Q: The target is MCM-like protein MJ0961 from Methanocaldococcus jannaschii: RNEELIETLNELGRKKNIIDILSNYLISQIKGYELVKKAIFLQQIKGAFKFLPDGTPLRRDSHILLITDPGIGKSTMLRRIARLFPQNAYASVTTATGGGLTAIVTREATEIGDGWVVKPGVFVRANEGTACIDELTVDKNVMKYILEAMESQTIHVNKGGINVKLPARCAVLAACNPKRGRFDRNLTVIEQIDIPAPLLSRFDLIFPLMDKPNRKSDEEIAEHILNTHIETATKDYKILGAIDIDGITVDEKLLKYYIIYARSCAYIEENQDLYLGEFDETKLIMPYLTDKAKKMIKKYYLEMRKLGEGDNPIPITARQLEAIIRIAEMHAKARLSDKVEDVDAEVAISIIDDCLKQVAYD

The starting nanobody is: EVQLVESGGGVVQPGGSLRLSCAASGFTFRDYQLWWYRQAAGIERELIAGIETQGDTFYVKSVKGRFTISRDNSENTMYLQMNSLRAEDTGLYYCATDHWDWLTGSEYEHWGQGTLVTVSS

Folding the sequences together gives this model.
């Protein structure tokens, strides 16, 4: 039974363009933005689980910030990702406090009286998953709690006889509007980001999504939405939301299994005894960085260091190098490879380069 | 300076209704959890309802379904709507607030003076 599923997943992984197909399927209600969709899909795969020589685990999650005009569908993307796995969670800054995003210690009535209880926020609920944070810039006071949660990845509770550490190791997918509610074409992207530099630097990927008037693109988007509504009303609901890839029917369930399978690295022969979704991360065989991919990534980083000298509003640091490596690892895992090759490095560089050029140099 | 001022208490017949208010000042109201306690003669002060910073509420069994707690962060006011009042609801009603800041570890707890509710035929 699991053997048939594993055969299907391995067959999917051999498709040359599988990552493009699955990323578009993951966020199928929105046309375009293929690079953004790919980045969000890769975020769900996670980077390689690795340790420093002293046993300290290396960070494997990438953080994504979407800065969008109204009507692009940022909330749709965030809610879609929040529903993908039980470990994913959604919160809007418009309805949350800093405590509500992290932890609240409150009282609860019991049969024997009342007692202190901990109510975990989105960062704690999304531990080992993705925290989808909407309307990031609406409340400046909340930003300091978000920054600290992302930096510490732990919430220490010491109140009412409770003394616990709540893990908050999650990927962040955040969204906001530009400083004035929508992008102004007369200003650079960086001038329109209303986020303090310390918090902004925590995001590996920053995507500006502008609603640029384009009659042909607008017609394609409108036609896609209208056709979706027509097809939903007239088609057999049992097949709704599925696609066919060379005779394989891919639905929500199979997509979830593929992501879990890619995360687990169970496709590598040494891991074949692992069950989908049940594995010890410290025992996993992770794809290794080939010499060719390493040289490519190093070359790009050094070139960007040269360009970033001077008044670069987003500093080019070792964090960007680590981010490129993580994204390349995500891509290798997503195509079920035991190697981070030059194709993986090319995609990772392409994603980072696009973000940097749009935000820092555009 | 932190202040909590209860109002709306009074005398009411069994089955009647009252609405208590707790007006707050001197702190960032939205960041604080809010509580209603009551104390009847010869009984220890008891927690009866609460509302945390995100609006989730709780009630003890004796008032659940009859009392409704709410907060208006724009008016810095908490409310307790008491319906289907019973003689055993008679007592002094206190509002209280609590703040715990995980960033600093700071704790703050404040109490009002109370407002009297008498349910009698």
């Amino acid at each position: 039974r699991n053997e048939e599923l594993i055969e299907t997943l391995n067959e999917l992984g051999r498709k040359k363009n599988i990552i493009d197909i699955l990323s578009n399927y993951l966020i199928s209600q929105i046309k375009g933005y293929e690079l953004v969709k790919k980045a969000i899909f890769l975020q769900q795969i996670k980077g390689a689980f690795k340790f420093l020589p002293d046993g300290t685990p290396l960070r494997r999650d990438s953080h994504i910030l979407l800065i969008t005009d109204p009507g692009i569908g940022k909330s749709t993307m965030l809610r879609r990702i929040a529903r993908l796995f039980p470990q994913n969670a959604y919160a809007s800054v418009t309805t949350a406090t800093g405590g509500g995003l992290t932890a609240i210690v409150t009282r609860e009535a019991t049969e024997i009286g009342d007692g202190w209880v901990v109510k975990p926020g989105v960062f704690v609920r999304a531990n080992e998953g993705t925290a989808c944070i909407d309307e990031l810039t609406v409340d400046k006071n909340v930003m300091k709690y978000i920054l600290e949660a992302m930096e510490s990845q732990t919430i220490h509770v010491n109140k009412g006889g409770i003394n616990v550490k709540l893990p908050a190791r999650c990927a962040v997918l955040a969204a906001c509007n530009p400083k004035r509610g929508r992008f102004d074409r007369n200003l650079t992207v960086i001038e329109q980001i209303d986020i303090p530099a310390p918090l902004l630097s925590r995001f590996d990927l920053i995507f500006p999504l502008m609603d640029k008037p384009n009659r042909k693109s607008d017609e394609e988007i409108a036609e896609h939405i209208l056709n979706t509504h027509i097809e939903t009303a007239t088609k057999d609901y049992k097949i709704l939301g599925a696609i066919d890839i060379d005779g394989i029917t891919v639905d929500e369930k199979l997509l979830k299994y593929y992501i879990i399978y890619a995360r687990s690295c169970a496709y590598i022969e040494e891991n074949q005894d692992l069950y989908l979704g049940e594995f010890d991360e410290t025992k996993l065989i992770m794809p290794y960085l080939t010499d060719k991919a390493k040289k490519m990534i190093k070359k790009y980083y050094l070139e960007m260091r040269k360009l970033g000298e001077g008044d670069n509003p987003i500093p080019i640091t070792a964090r960007q190098l680590e981010a490129i490596i993580r994204i390349a690892e995500m891509h290798a895992k997503a195509r079920l490879s035991d190697k981070v090759e030059d194709v993986d490095a090319e995609v990772a560089i392409s994603i980072i380069d696009d973000c940097l050029k749009q935000v820092a140099y555009d | 300076e932190v202040q909590l001022v209860e109002s709306g208490g009074g005398v009411v017949q069994p089955g009647g209704s009252l609405r208590l208010s707790c007006a707050a000042s001197g702190f960032t109201f939205r960041d604080y959890q809010l509580w209603w306690y009551r104390q009847a003669a010869g009984i220890e002060r008891e927690l009866i309802a609460g509302i945390e910073t995100q609006g989730d509420t709780f009630y003890v069994k004796s008032v659940k379904g009859r009392f409704t707690i709410s907060r208006d962060n724009s008016e810095n006011t908490m409310y307790l709507q008491m319906n289907s009042l019973r003689a055993e609801d008679t007592g002094l009603y206190y509002c209280a607030t609590d703040h715990w800041d995980w960033l600093t570890g700071s704790e703050y707890e404040h109490w009002g003076q109370g407002t009297l509710v008498t349910v009698s035929s």

A: All structures and outcomes discussed here are computed predictions, not measurements.

Q: Numbering each chain sequentially, what does Q54N in the binder's CDR2 do?

A: The starting design has no reliable pose, so Q54's contacts are unknown. The variant comes out behind in the prediction. It cannot be placed reliably either, which leaves the cost of the shorter amide unexplained.

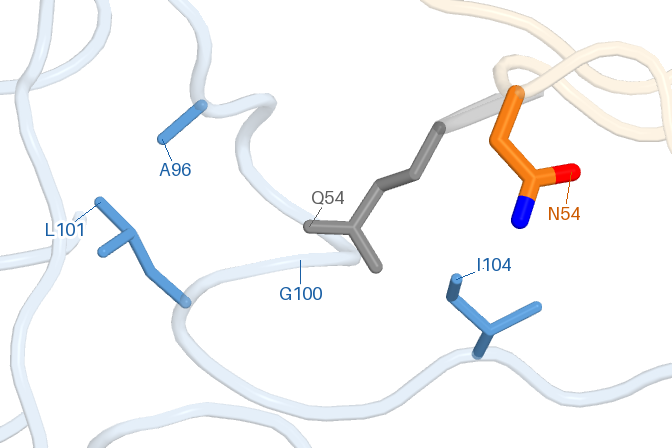
Q54N near target A96, G100, L101 and I104, with the old side chain gray, the new one orange and target residues blue. Throughout, dashed lines are the polar contacts of just the one model drawn; the text counts only contacts that most of the models share.

Q: What about W100Y in CDR3?

A: W100's partners are likewise unknown. This replacement comes out ahead, giving a new working design. Y100 rests against target V105, N158 and K159 and hydrogen-bonds to the N158 backbone. A smaller ring with a hydroxyl may suit these strands better than the bulky indole.

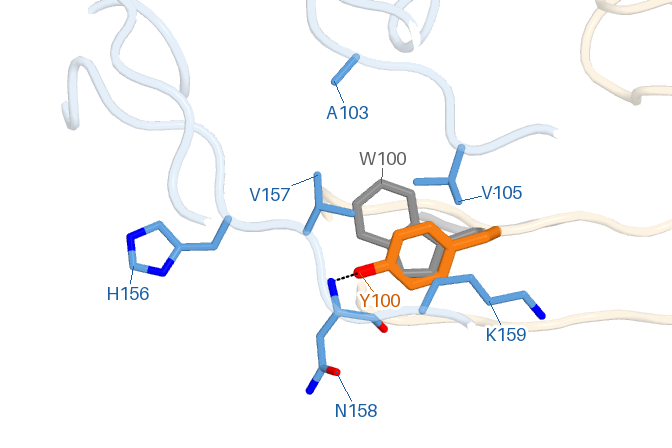
W100Y beside target V105, N158 and K159.

Q: And D101N, next door?

A: D101 touches target Y145 and hydrogen-bonds to it. The variant falls far behind the working design in the prediction, with no dependable pose. Asparagine has nearly the same shape, so the carboxylate, a stronger hydrogen-bond acceptor, probably matters.

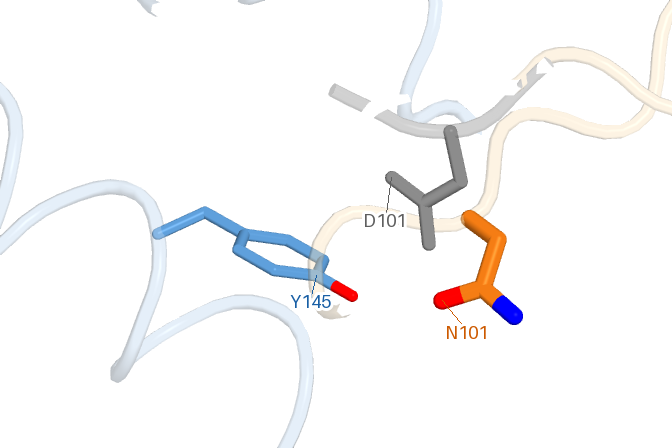
D101N with target Y145.

Q: How does D101S compare?

A: It replaces the same partner of target Y145, and also comes out far behind. Its placement is uncertain, but serine is shorter and, like asparagine, uncharged, which fits a preference for the carboxylate.

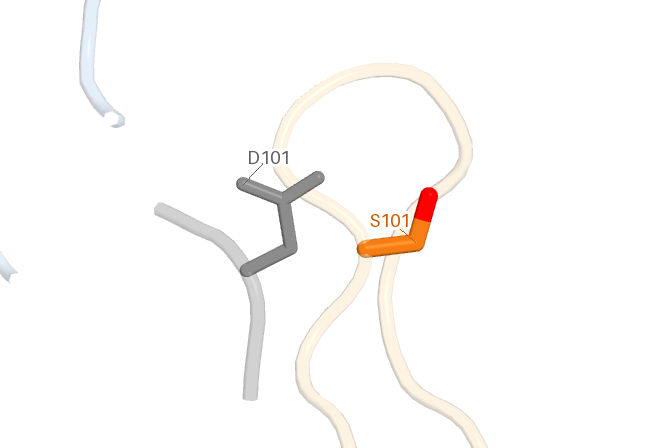
D101S, with the previous binder overlaid on the new pose.

Q: What happens with E52H in CDR2?

A: E52 forms a salt bridge with target K119. The prediction puts histidine far behind, without a trustworthy pose. A mostly neutral ring presumably cannot stand in for an acid opposite lysine.

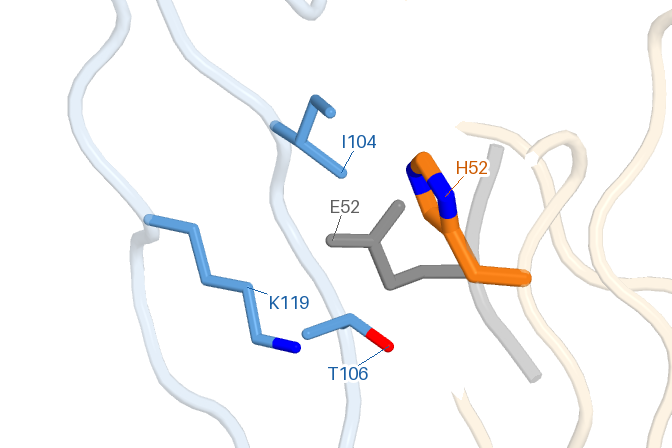
E52H near target I104, T106 and K119.

Q: And the neighbouring T53N?

A: T53 only grazes target T97 and I104. Even so, the variant comes out far behind and cannot be placed with confidence. Such light contacts do not explain this, though threonine's branched shape might support the loop.

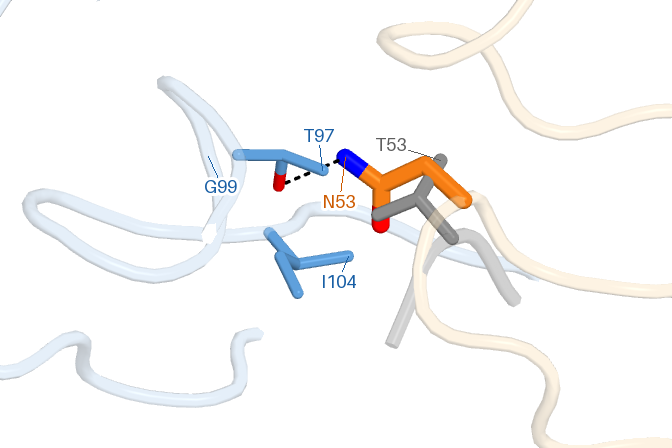
T53N with target T97, G99 and I104.

Q: Back in CDR3, what does W102M do?

A: W102 hydrogen-bonds to target T102 and lies against target Y145, E148 and I155. Methionine lands far behind in the prediction, and its contacts are unreliable. It lacks both the broad ring and the NH donor that this patch seems to favor.

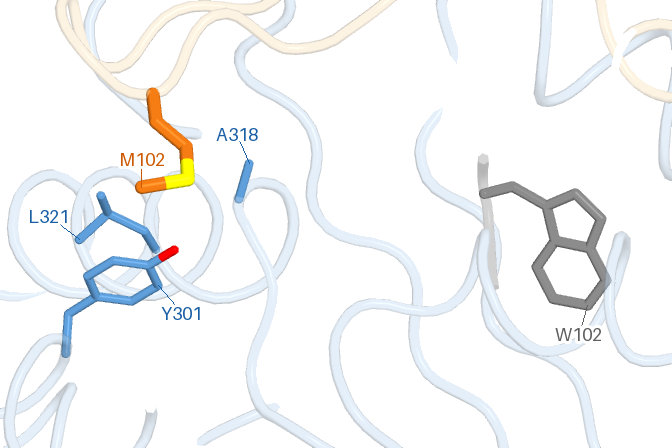
W102M with target Y301, A318 and L321, the previous binder overlaid on the new pose.

Q: How about R30W+Q33N in CDR1?

A: R30 makes a salt bridge with target D139 and a hydrogen bond to the target's A96 backbone. Q33 hydrogen-bonds to the target's V105 backbone and to T106, which it also leans on. The pair comes out far ahead and joins W100Y in the working design.

W30 now sits against target T97, and N33 keeps the V105 backbone bond, while binder D98 loses its salt bridge to target K159. The new aromatic contact or the shorter amide may let the loop settle better, but neither replacement can be credited alone.

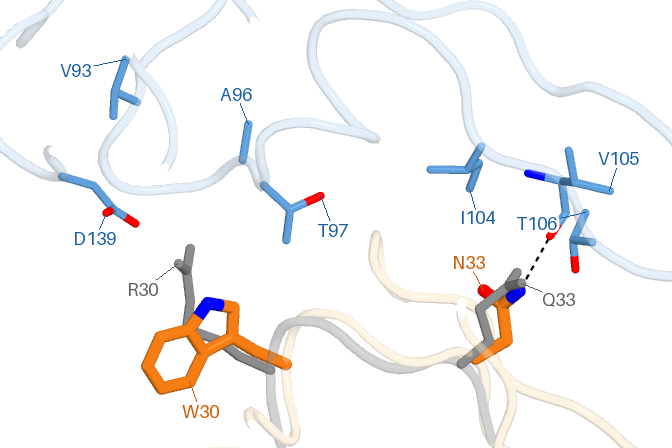
R30W+Q33N among target A96, T97, V105, T106 and D139.

Q: What does F58D do in CDR2?

A: F58 lies against target R107 and A109. This variant comes out behind the updated working design. D58 hydrogen-bonds to the A109 backbone, and binder W30, Y37 and L47 gain contacts with target K140, R107 and A109, respectively. Those gains may be outweighed by placing a negative charge near target E108.

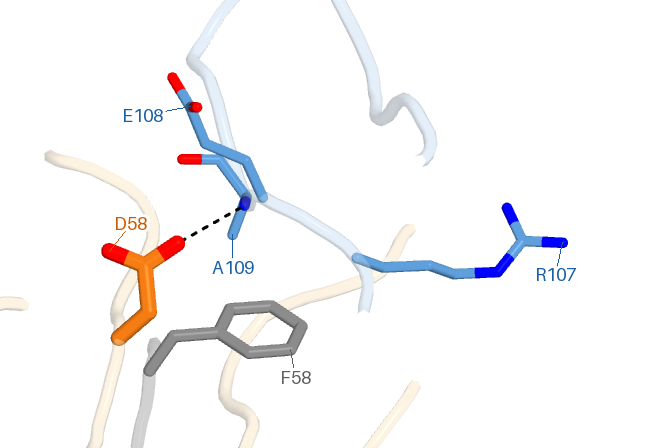
F58D beside target R107, E108 and A109.

Q: What does Q54N do in this working design?

A: Here Q54 touches target G100. The variant comes out about level in the prediction and is not kept. N54 touches target I104 instead, as does binder T53, while binder Y37 and E52 gain hydrogen bonds to target R107 and T106. Binder W35, L47 and F58 lose contact with target T106, D114 and R107, respectively, so gains and losses may cancel.

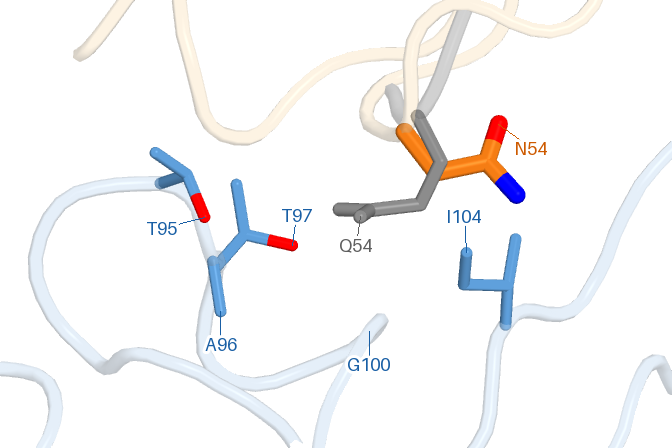
Q54N near target T97, G100 and I104.

Q: And Q54V?

A: It replaces the same glutamine resting on target G100. Again the prediction is about even, and Q54 stays. V54 meets target I104, with the same gains elsewhere as N54, while binder W35, F58 and D101 lose packing against target T106, R107 and Y145. In this setting, the position appears to tolerate either a small amide or a small hydrophobic group.

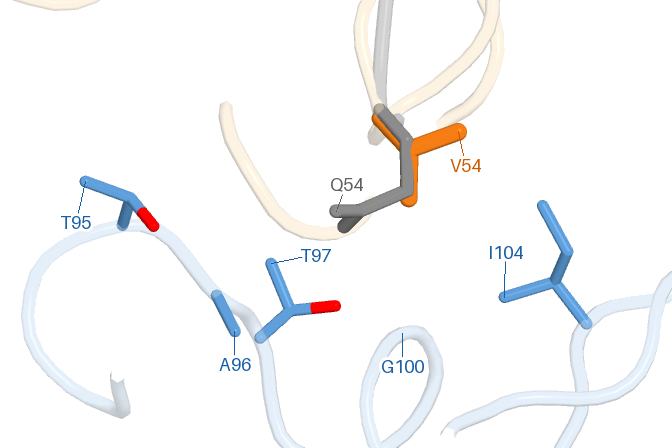
Q54V near target T97, G100 and I104.

Q: How does F58N fare?

A: It removes the ring that touches target R107 and A109. The variant comes out ahead in the prediction and becomes the working design. N58 hydrogen-bonds to the A109 backbone and contacts target E108. Binder L47 also reaches E108, and binder W35 gains a bond to the R107 backbone and contact with target W116. Since aspartate also bonds to A109 yet falls behind, asparagine's advantage probably lies in being neutral beside E108.

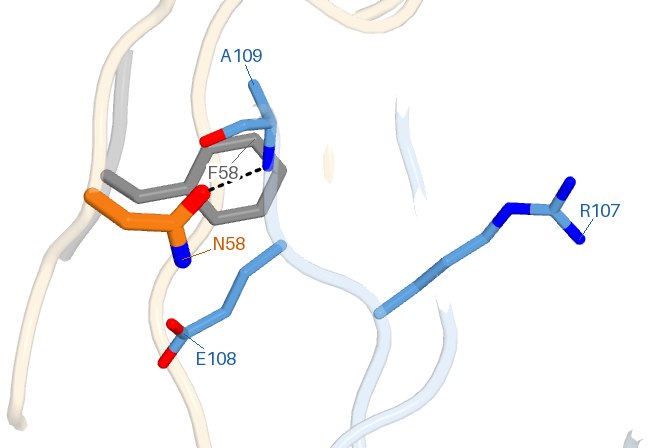
F58N beside target R107, E108 and A109.

Q: What about W35Q+Y100E, across CDR1 and CDR3?

A: W35 nestles against target T106, R107 and W116, and Y100 against target V105, V157, N158 and K159. They hydrogen-bond to the R107 and N158 backbones, respectively. Together the replacements come out far behind, with no reliable pose. Trading rings for flexible polar side chains probably sacrifices packing on the strands, though their separate effects are unknown.

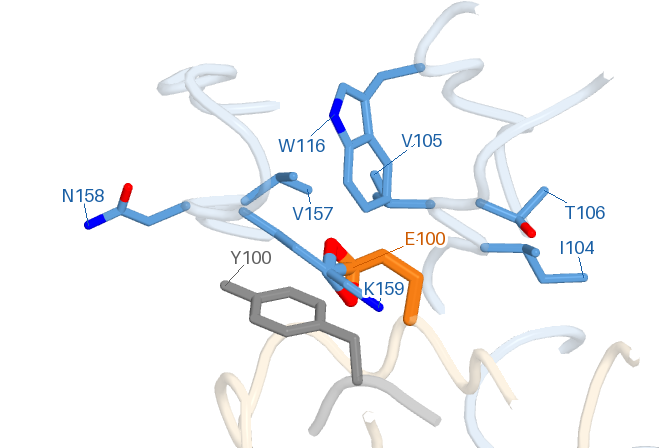
Y100E with target V105, V157, N158 and K159.

Q: And N58K+Y100S+E107Q?

A: N58 contacts target E108 and A109, Y100 covers target V105 and V157 through K159, and the binder's E107, in CDR3, forms a salt bridge with K159. The prediction places this variant far behind, and its pose is uncertain. Losing the ring, the charge pair or the short amide could each contribute.

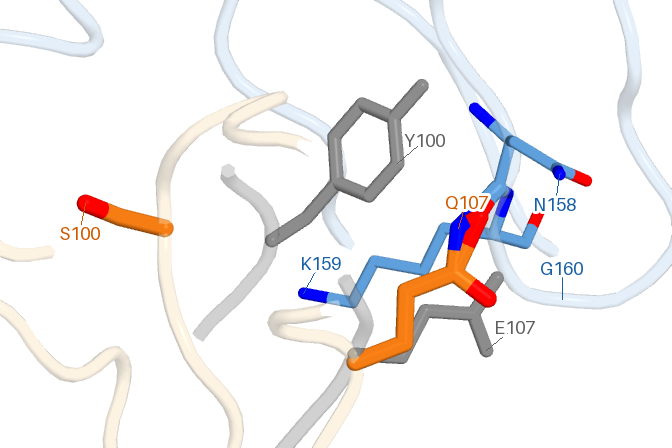
Y100S+E107Q near target N158, K159 and G160, the previous binder overlaid on the new pose.

Q: Which design is best overall?

A: The one carrying R30W+Q33N+F58N+W100Y, which comes out far ahead of the start and has a confidently predicted interface. Its sequence is: EVQLVESGGGVVQPGGSLRLSCAASGFTFWDYNLWWYRQAAGIERELIAGIETQGDTNYVKSVKGRFTISRDNSENTMYLQMNSLRAEDTGLYYCATDHYDWLTGSEYEHWGQGTLVTVSS

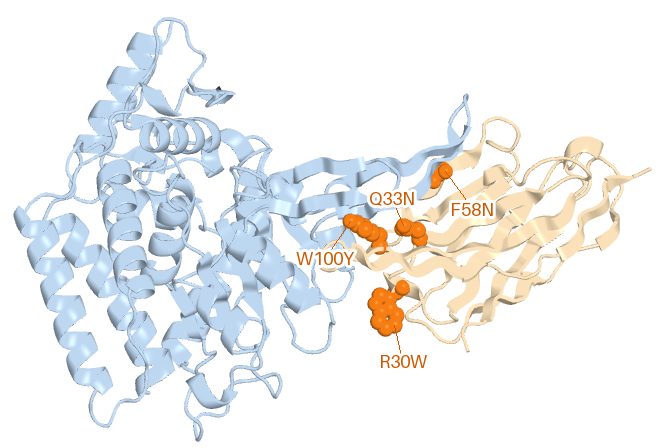
The whole complex, with the target pale blue, the binder pale orange and side chains that differ from the start as orange spheres.

Q: What does this target want from a binder?

A: The predictions favor aromatic side chains that both pack and hydrogen-bond: W35 at target T106, R107 and W116, Y100 at target V105 and V157 through K159, and W102 among target T102, Y145, E148 and I155. They also favor well-placed acids. In the best design, binder E52 and D56 pair with target K119, binder D98 and E107 pair with target K159, and binder D101 bonds to target Y145.

At binder position 58, a neutral amide does better than a ring or an acid. Binder W30 and N33 are favored as a pair, and position 54 tolerates asparagine or valine once the interface is established. The predictions argue against removing the binder's acids at 52 or 101, exchanging T53 for asparagine, putting a negative charge at 58, or trading the central aromatic rings for smaller, non-aromatic side chains.